Substitutions in a minibinder against the dioxygenase ABH7

The target was the alpha-ketoglutarate-dependent dioxygenase ABH7 from Aphidomorpha.

Target sequence: MFTGNLACKEIVLNQLFSASRLFHLNKLFSKSSSSIEHNILKSVDKSEYVRYKFPKCINNLVDIKLQQFDSSFTIVPDIVSVDEESRLIDEIEKSLKRLRYQHDHWDDAIHGYRETEIITWKDQNNSNVIQKLRNRVFAESITEQMQRVHVLDLCDKGYVKPHIDSIRFCGNIIAGLSLLSDSVMRLADEKHPDIYVVYALLPRRSLYIMKDSARYQYTHEILSDGAPSVFSDRQIVRERRVSIVMRNEPPVEAEK

Starting binder: MRRRGGGRPLNRREVERLFRRINRYLRNPEEATTREMERLMRLFMRLRHNVFPDQRRRLERVKARVREAFYDFLFANPDVRWLFRYKYFPAA

Computed backbone of the complex, before any changes:
């Protein structure tokens, strides 16, 4: 019987880091502190938003998986203002008001939802906000950004089941602006979904960015509640949640 | 519950007919028109709402084939890919 999930708590894993890993961490801190102080988005202790349910048995695999996820998943709280959220929602509502919430996705993947797409924003302020997010999210993207953003509206009991976005139709970067409600994303290793689990609090007006390891190796889902057994020290109330999802295109093996 | 709003529940013969119709669409999915792919998806939804409990594993195998056919169609038809992407892909 595998005992890994018995030890899933917040873990500081620095006692097993190799010298090369410690150097990498120092390099990241040094680069961050030296070049972008004025433009640094609020740096937050990830333990406030990201909680690992990984085995406490310290070995190289657990260390590697934790570092791979940690470097591939980012939450940026308060990335848009209350006014920016309000203007985004006002424009989105014009499309969404015509739609009823669906409880019957063909792949049974989403419940209590309605959705739309946006290519061109009518309000220039909204266009500018989205462009700033795209510039941040896709700064190092090798492939083109998808022109359309996907807007998903979950009612207060709505949820998204665990999935990995198709690698045929989406590249290595997925980001979502979360509006109107705090929500919890649960991520689980595709190959060992009972062993390596991550809970991410997505605060109202926050941006999540999942890349590479988090994007390809973990399923992700949006819970219908606030994960009270994991975030028992918080009072997370799930209400209606709107997300604006941005993606890049997959790599293309173009024939020249 | 098998029943969904609208329409009467289907009996076993009618459910078997849906399985056969879906299988016909799945023979040449790469050659499907947009209209044919939309019809396949509607037939699949009707099947899913009407299968009997002992048919659930069979439904899952059909769903896997429908998913593959739908993705192959979208891959082969980039000009219409955006028409389907948002209604049929999960988002978070």
């Amino acid at each position: 019987m595998f005992t890994g999930n018995l030890a899933c708590k917040e873990i500081v894993l620095n006692q097993l880091f190799s010298a090369s890993r410690l150097f990498h961490l120092n390099k990241l801190f040094s680069k961050s502190s030296s070049s972008i102080e004025h433009n640094i988005l609020k740096s937050v202790d990830k333990s406030e938003y990201v909680r690992y349910k990984f085995p406490k048995c310290i070995n190289n695999l657990v260390d590697i998986k934790l570092q791979q996820f940690d470097s591939s998943f980012t939450i940026v709280p308060d990335i848009v203002s209350v006014d920016e959220e309000s203007r985004l929602i006002d424009e989105i509502e014009k499309s969404l008001k015509r739609l009823r919430y669906q409880h019957d996705h063909w792949d049974d993947a989403i419940h209590g939802y309605r959705e739309t797409e946006i290519i061109t924003w009518k309000d220039q302020n909204n266009s500018n906000v989205i462009q700033k997010l795209r510039n941040r999210v896709f700064a190092e993207s090798i492939t083109e950004q998808m022109q359309r953003v996907h807007v998903l509206d979950l009612c207060d009991k709505g949820y998204v089941k665990p999935h990995i976005d198709s690698i045929r139709f989406c590249g290595n970067i997925i980001a979502g602006l979360s509006l109107l409600s705090d929500s919890v994303m649960r991520l689980a290793d595709e190959k060992h979904p009972d062993i390596y689990v991550v809970y991410a609090l997505l605060p109202r007006r926050s941006l999540y960015i999942m890349k590479d390891s988090a994007r390809y190796q973990y399923t992700h889902e949006i819970l219908s509640d606030g994960a009270p057994s994991v975030f028992s020290d918080r009072q997370i109330v799930r209400e209606r949640r709107v997300s604006i999802v941005m993606r890049n295109e997959p790599p293309v093996e173009a024939e020249k | 519950m098998r029943r969904r709003g609208g329409g009467r529940p289907l009996n076993r013969r009618e459910v078997e007919r849906l399985f056969r119709r879906i299988n016909r669409y799945l023979r040449n999915p790469e050659e499907a028109t947009t209209r044919e792919m939309e019809r396949l998806m509607r037939l699949f939804m009707r099947l899913r709402h009407n299968v009997f409990p002992d048919q659930r594993r069979r439904l899952e195998r059909v769903k896997a084939r429908v998913r593959e056919a739908f993705y192959d169609f979208l891959f082969a038809n980039p000009d219409v890919r955006w028409l389907f992407r948002y209604k049929y892909f999960p988002a978070a």

All structures and binding changes described here were computed predictions, not measurements.

The first variant combined F70L and W82H. In the starting binder, F70 on helix 3 only grazed the target's W106, while loop residue W82 rested against target R148. The pair was predicted to be advantageous and became the running best. L70 now packed against W106, and H82 kept the R148 contact. Leucine may have fitted better beside the target's indole ring, although neither substitution was tested alone.

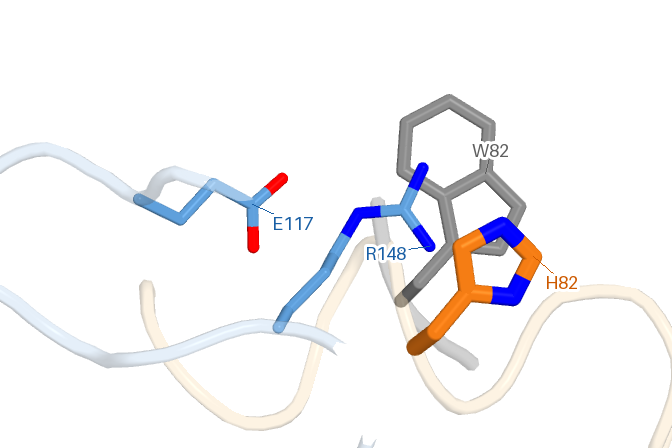
W82H beside target E117 and R148, with the old side chain in gray, the new one in orange and target residues in blue. In every panel, a dashed line is a polar contact in that particular model; the description keeps to bonds found in a majority of the models.

Next came F75N and A92L. F75 on helix 3 lay against target R168 and F169. The C-terminal A92 touched target I222 and hydrogen-bonded through its backbone to R241 and S243. Computed binding went down. N75 retained only F169, and L92 lost the terminal hydrogen bonds, merely brushing target L152, H163 and H220. Leucine was perhaps too large for that spot, and asparagine offered less nonpolar surface than phenylalanine.

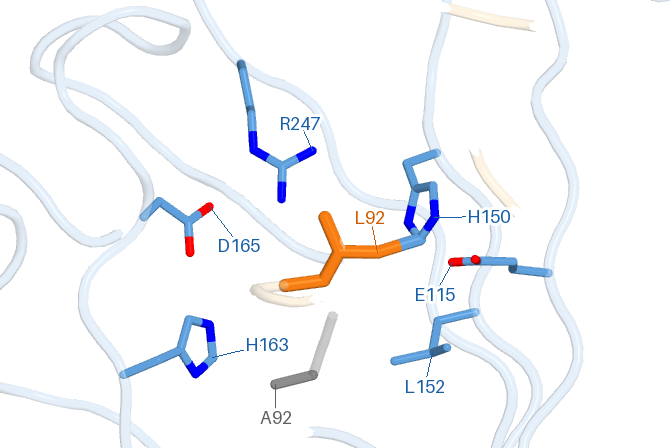
A92L with target E115, H150, L152, H163, D165 and R247, the old binder overlaid on the new pose.

K63Y and Y86K were then made together. K63 on helix 3 formed a salt bridge and a hydrogen bond with target D107. Loop residue Y86 lay across target E117, R148 and H150, also bonding to the R148 backbone. This variant was expected to be a much weaker binder. It could not be placed reliably on the target, so there were no new contacts to interpret. Removing the positive charge facing D107 was one plausible cause.

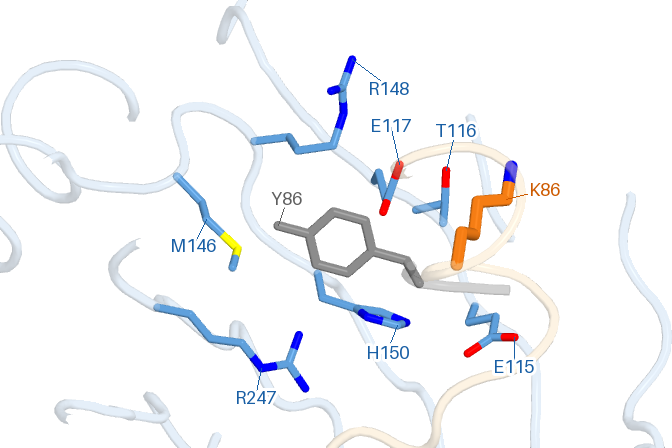
Y86K with target residues including E117, R148 and H150.

Another variant paired F75E with Y86R, replacing the ring on target R168 and F169 and the ring on target E117, R148 and H150. The predicted effect was negative. E75 left its former partners for a salt bridge with target K256, while R86 touched target T116 and paired with E117. The new charge pairs apparently did not make up for the lost aromatic packing.

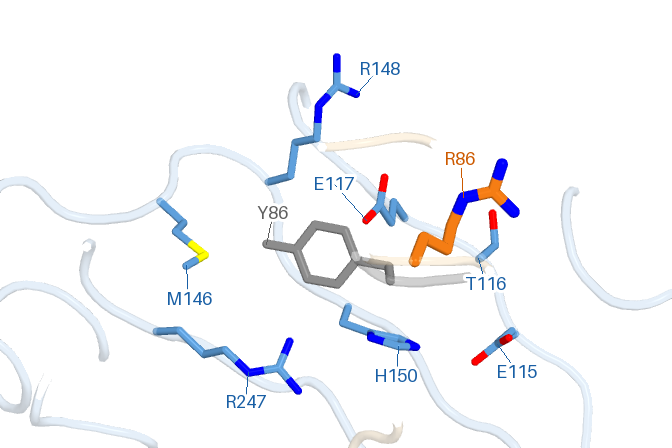
Y86R with target residues including T116, E117, R148 and H150.

R48Y and E68Y changed two charged positions. R48 on helix 2 formed salt bridges with target D104 and D108 and bonded to the H105 backbone, while E68 on helix 3 paired with target R168. The combination was predicted to be severely damaging, and no dependable bound structure emerged. Tyrosine cannot form these salt bridges, which likely mattered, but the two losses could not be separated.

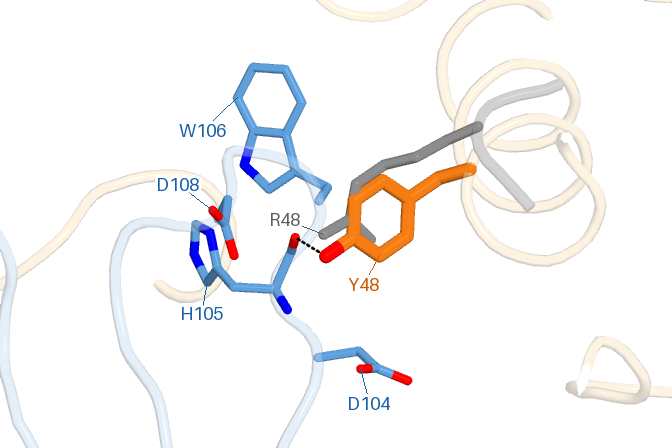
R48Y with target D104, H105, W106 and D108.

R48Q was tried with A91F. R48 held the same two target aspartates, and A91, in the binder's tail, touched target H150. The variant was predicted to bind worse. Q48 bonded to the backbone of target H105 and W106 but made no salt bridges, and F91 reached target M146, D165, F169, C170 and R247. The binder shifted, losing the salt bridge from its K63 to target D107. The bulky ring may have found room only by displacing the binder, with the missing charge adding to the cost.

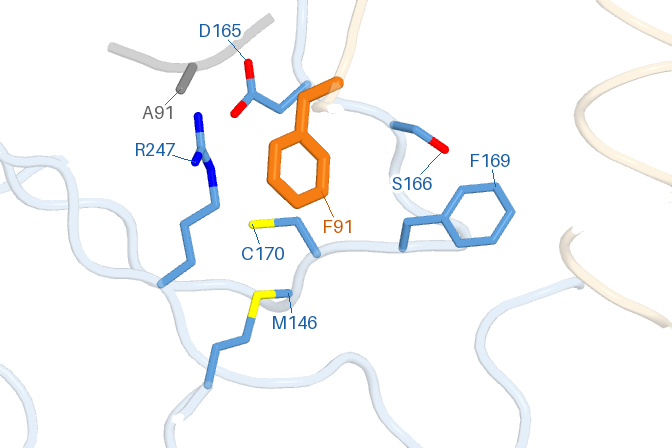
A91F with target M146, D165, S166, F169, C170 and R247, the old binder overlaid on the new pose.

E38Q and R48K both fell on helix 2, where E38 had no lasting contact with the target and R48 bridged target D104 and D108. Computed binding was essentially unchanged, so the running best stayed. K48 preserved both salt bridges and the bond to the target's H105 backbone. Set beside the tyrosine and glutamine variants, this suggested that positive charge mattered more here than arginine's particular shape.

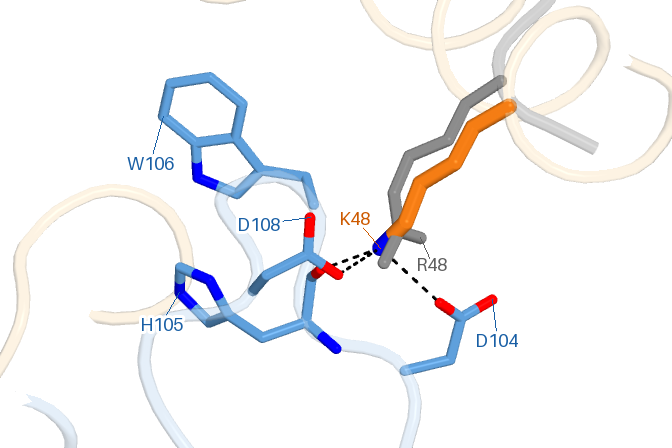
R48K with target D104, H105, W106 and D108.

Y86Q and A92K altered the tyrosine on target E117, R148 and H150 and the terminal alanine seated by target I222, R241 and S243. Computed binding fell sharply, and the complex was too uncertain to assign contacts. Together with the leucine variant, this hinted that position 92 had little room for a long side chain, though Y86Q could also have contributed.

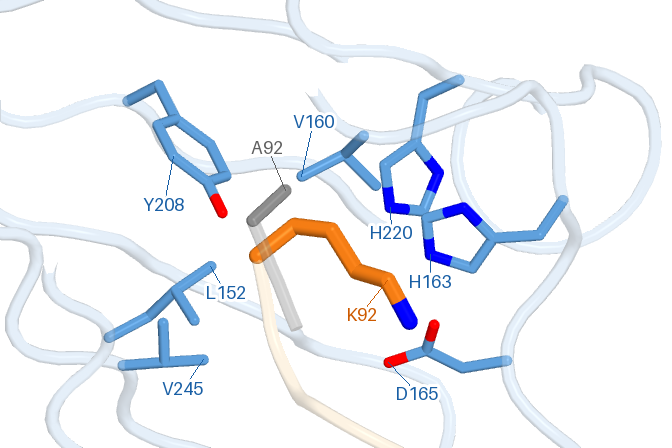
A92K with target residues including L152, V160, H163 and H220.

Y86R returned alongside D72E. D72 on helix 3 formed a salt bridge with target R168, and Y86 still covered target E117, R148 and H150. The pair was predicted to be tolerated, with no real gain, and was not kept. E72 maintained the bridge, and R86 again paired with E117. Tyrosine therefore seemed replaceable at 86, which made F75E the likelier liability in the earlier Y86R variant.

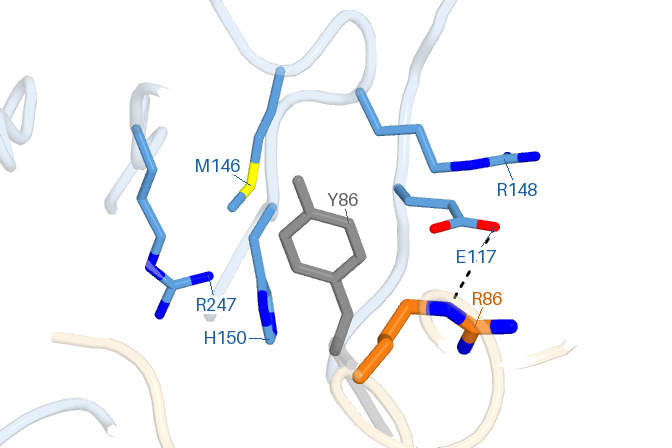
Y86R with target E117, M146, R148, H150 and R247.

The following variant carried F44W and P90M. F44 on helix 2 leaned on target W106. In the tail, P90 touched target A109, I110 and H163 and made a backbone hydrogen bond to R247. Computed binding went up, and this became the running best. W44 bonded to the backbone of target W106, something an indole NH can do and a phenyl ring cannot. M90 lay along target H105, D107, A109 and H163, and binder Y71 and K87 also gained contacts with W106. Fuller engagement of that target loop probably helped.

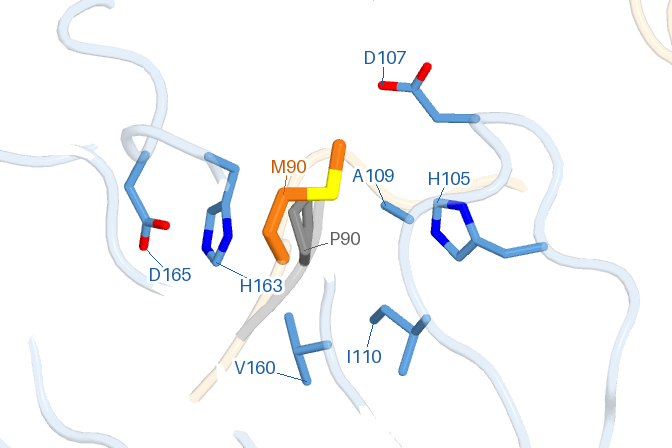
P90M with target residues including H105, D107, A109 and H163.

On this background, R48K was combined with R85L. R48 paired with target D104 and D108, whereas loop residue R85 had no consistent partner. The result was expected to be a weaker binder. K48 kept both salt bridges and L85 reached target F169, but binder Y71 lost target W106, and binder D72 and F75 lost target R168, which paired with binder E68 instead. Contacts at the substituted positions did not explain the drop, although these indirect changes might have.

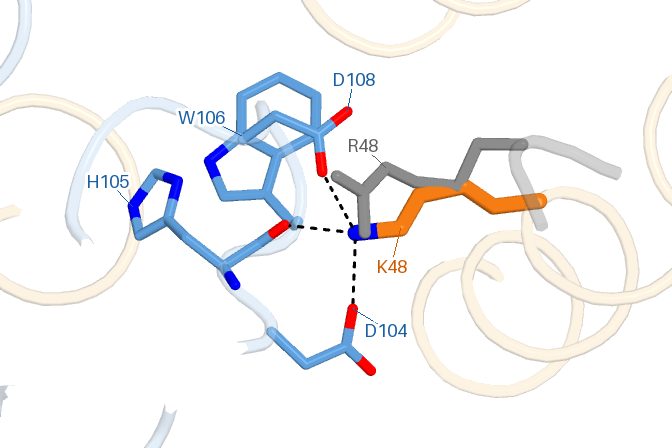
R48K beside target D104, H105, W106 and D108.

R85L was also tested with the reversion M90P. R85 again lacked a regular contact, while M90 touched target H105, D107, A109 and H163. The predicted effect was about neutral, leaving the running best in place. L85 met target F169, and P90 recovered its earlier contacts. Proline and methionine thus both seemed workable at 90. This pointed tentatively to W44 as the source of the earlier gain, though R85L clouded the comparison.

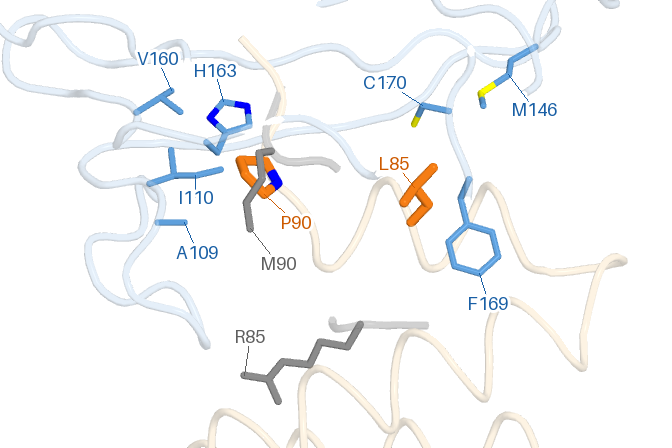
M90P and R85L with target residues including A109, I110, H163 and F169.

F75Y and F89W exchanged aromatic rings. F75 sat against target R168 and F169, and F89 in the tail against target H150 and R247. The variant was predicted to bind far worse. Y75 kept only F169, while W89 lost both partners and just skimmed target H163. Tryptophan may have been too large for the space at 89, although the added hydroxyl at 75 could have shared the blame.

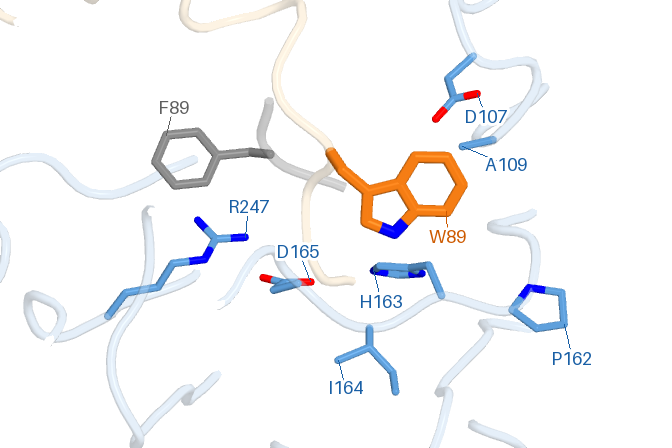
F89W with target residues including H163, D165 and R247.

K63R was paired with A91S. K63 formed a salt bridge with target D107, and A91 nestled against target H150 and L152. The predicted effect was positive, and both substitutions were carried forward. R63 kept the bridge and added a hydrogen bond to the D107 backbone. S91 bonded to target D165 and R247 and, through its backbone, to H163. Both substitutions plausibly helped by adding hydrogen bonds with little extra bulk and no change in charge.

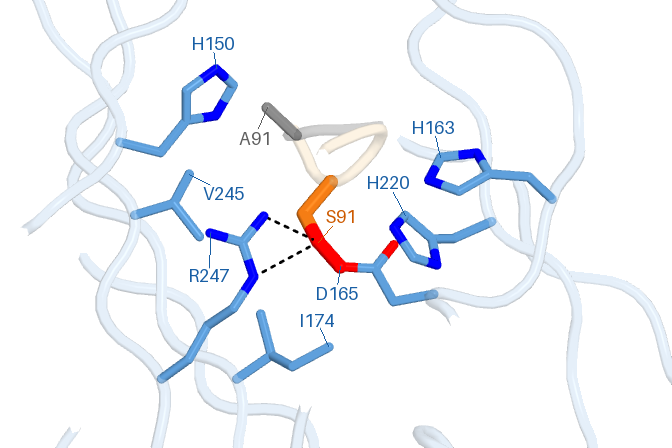
A91S with target residues including H150, H163, D165 and R247.

That variant was the overall best, carrying F44W, K63R, F70L, W82H, P90M and A91S. It had a confidently modelled interface and was predicted to bind far better than the start.

Final binder: MRRRGGGRPLNRREVERLFRRINRYLRNPEEATTREMERLMRLWMRLRHNVFPDQRRRLERVRARVREALYDFLFANPDVRHLFRYKYFMSA

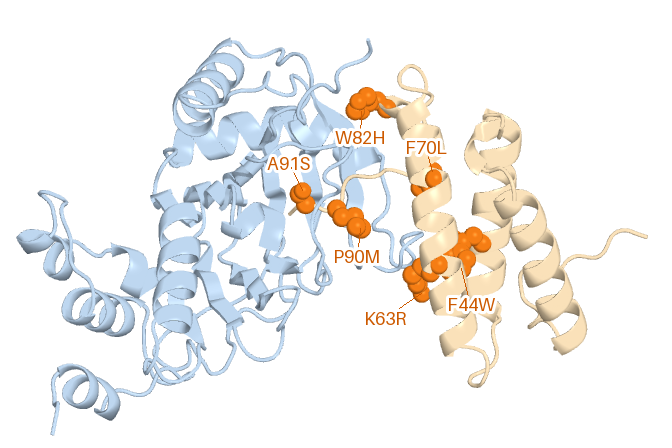
The final complex, with the target in pale blue, the binder in pale orange and side chains differing from the start as orange spheres.

Overall, the predictions favored a binder that surrounded target W106 with nonpolar side chains (M41, M45, L70 and Y71) and bonded to its backbone through W44. They also favored positive residues at binder positions 48, 63 and 67, facing target D104, D107 and D108. At target R168 and F169, the preferred arrangement was an acidic residue at binder position 72 and phenylalanine at 75. The binder's tail fared best with F89, methionine or proline at 90, a small hydrogen-bonding serine at 91 and alanine at 92. Since substitutions came in pairs, these individual preferences remained inferences, but the predictions argued against removing the charge at 48 or 63, making 75 more polar, or putting bulkier side chains such as W89, F91, L92 or K92 into the tail.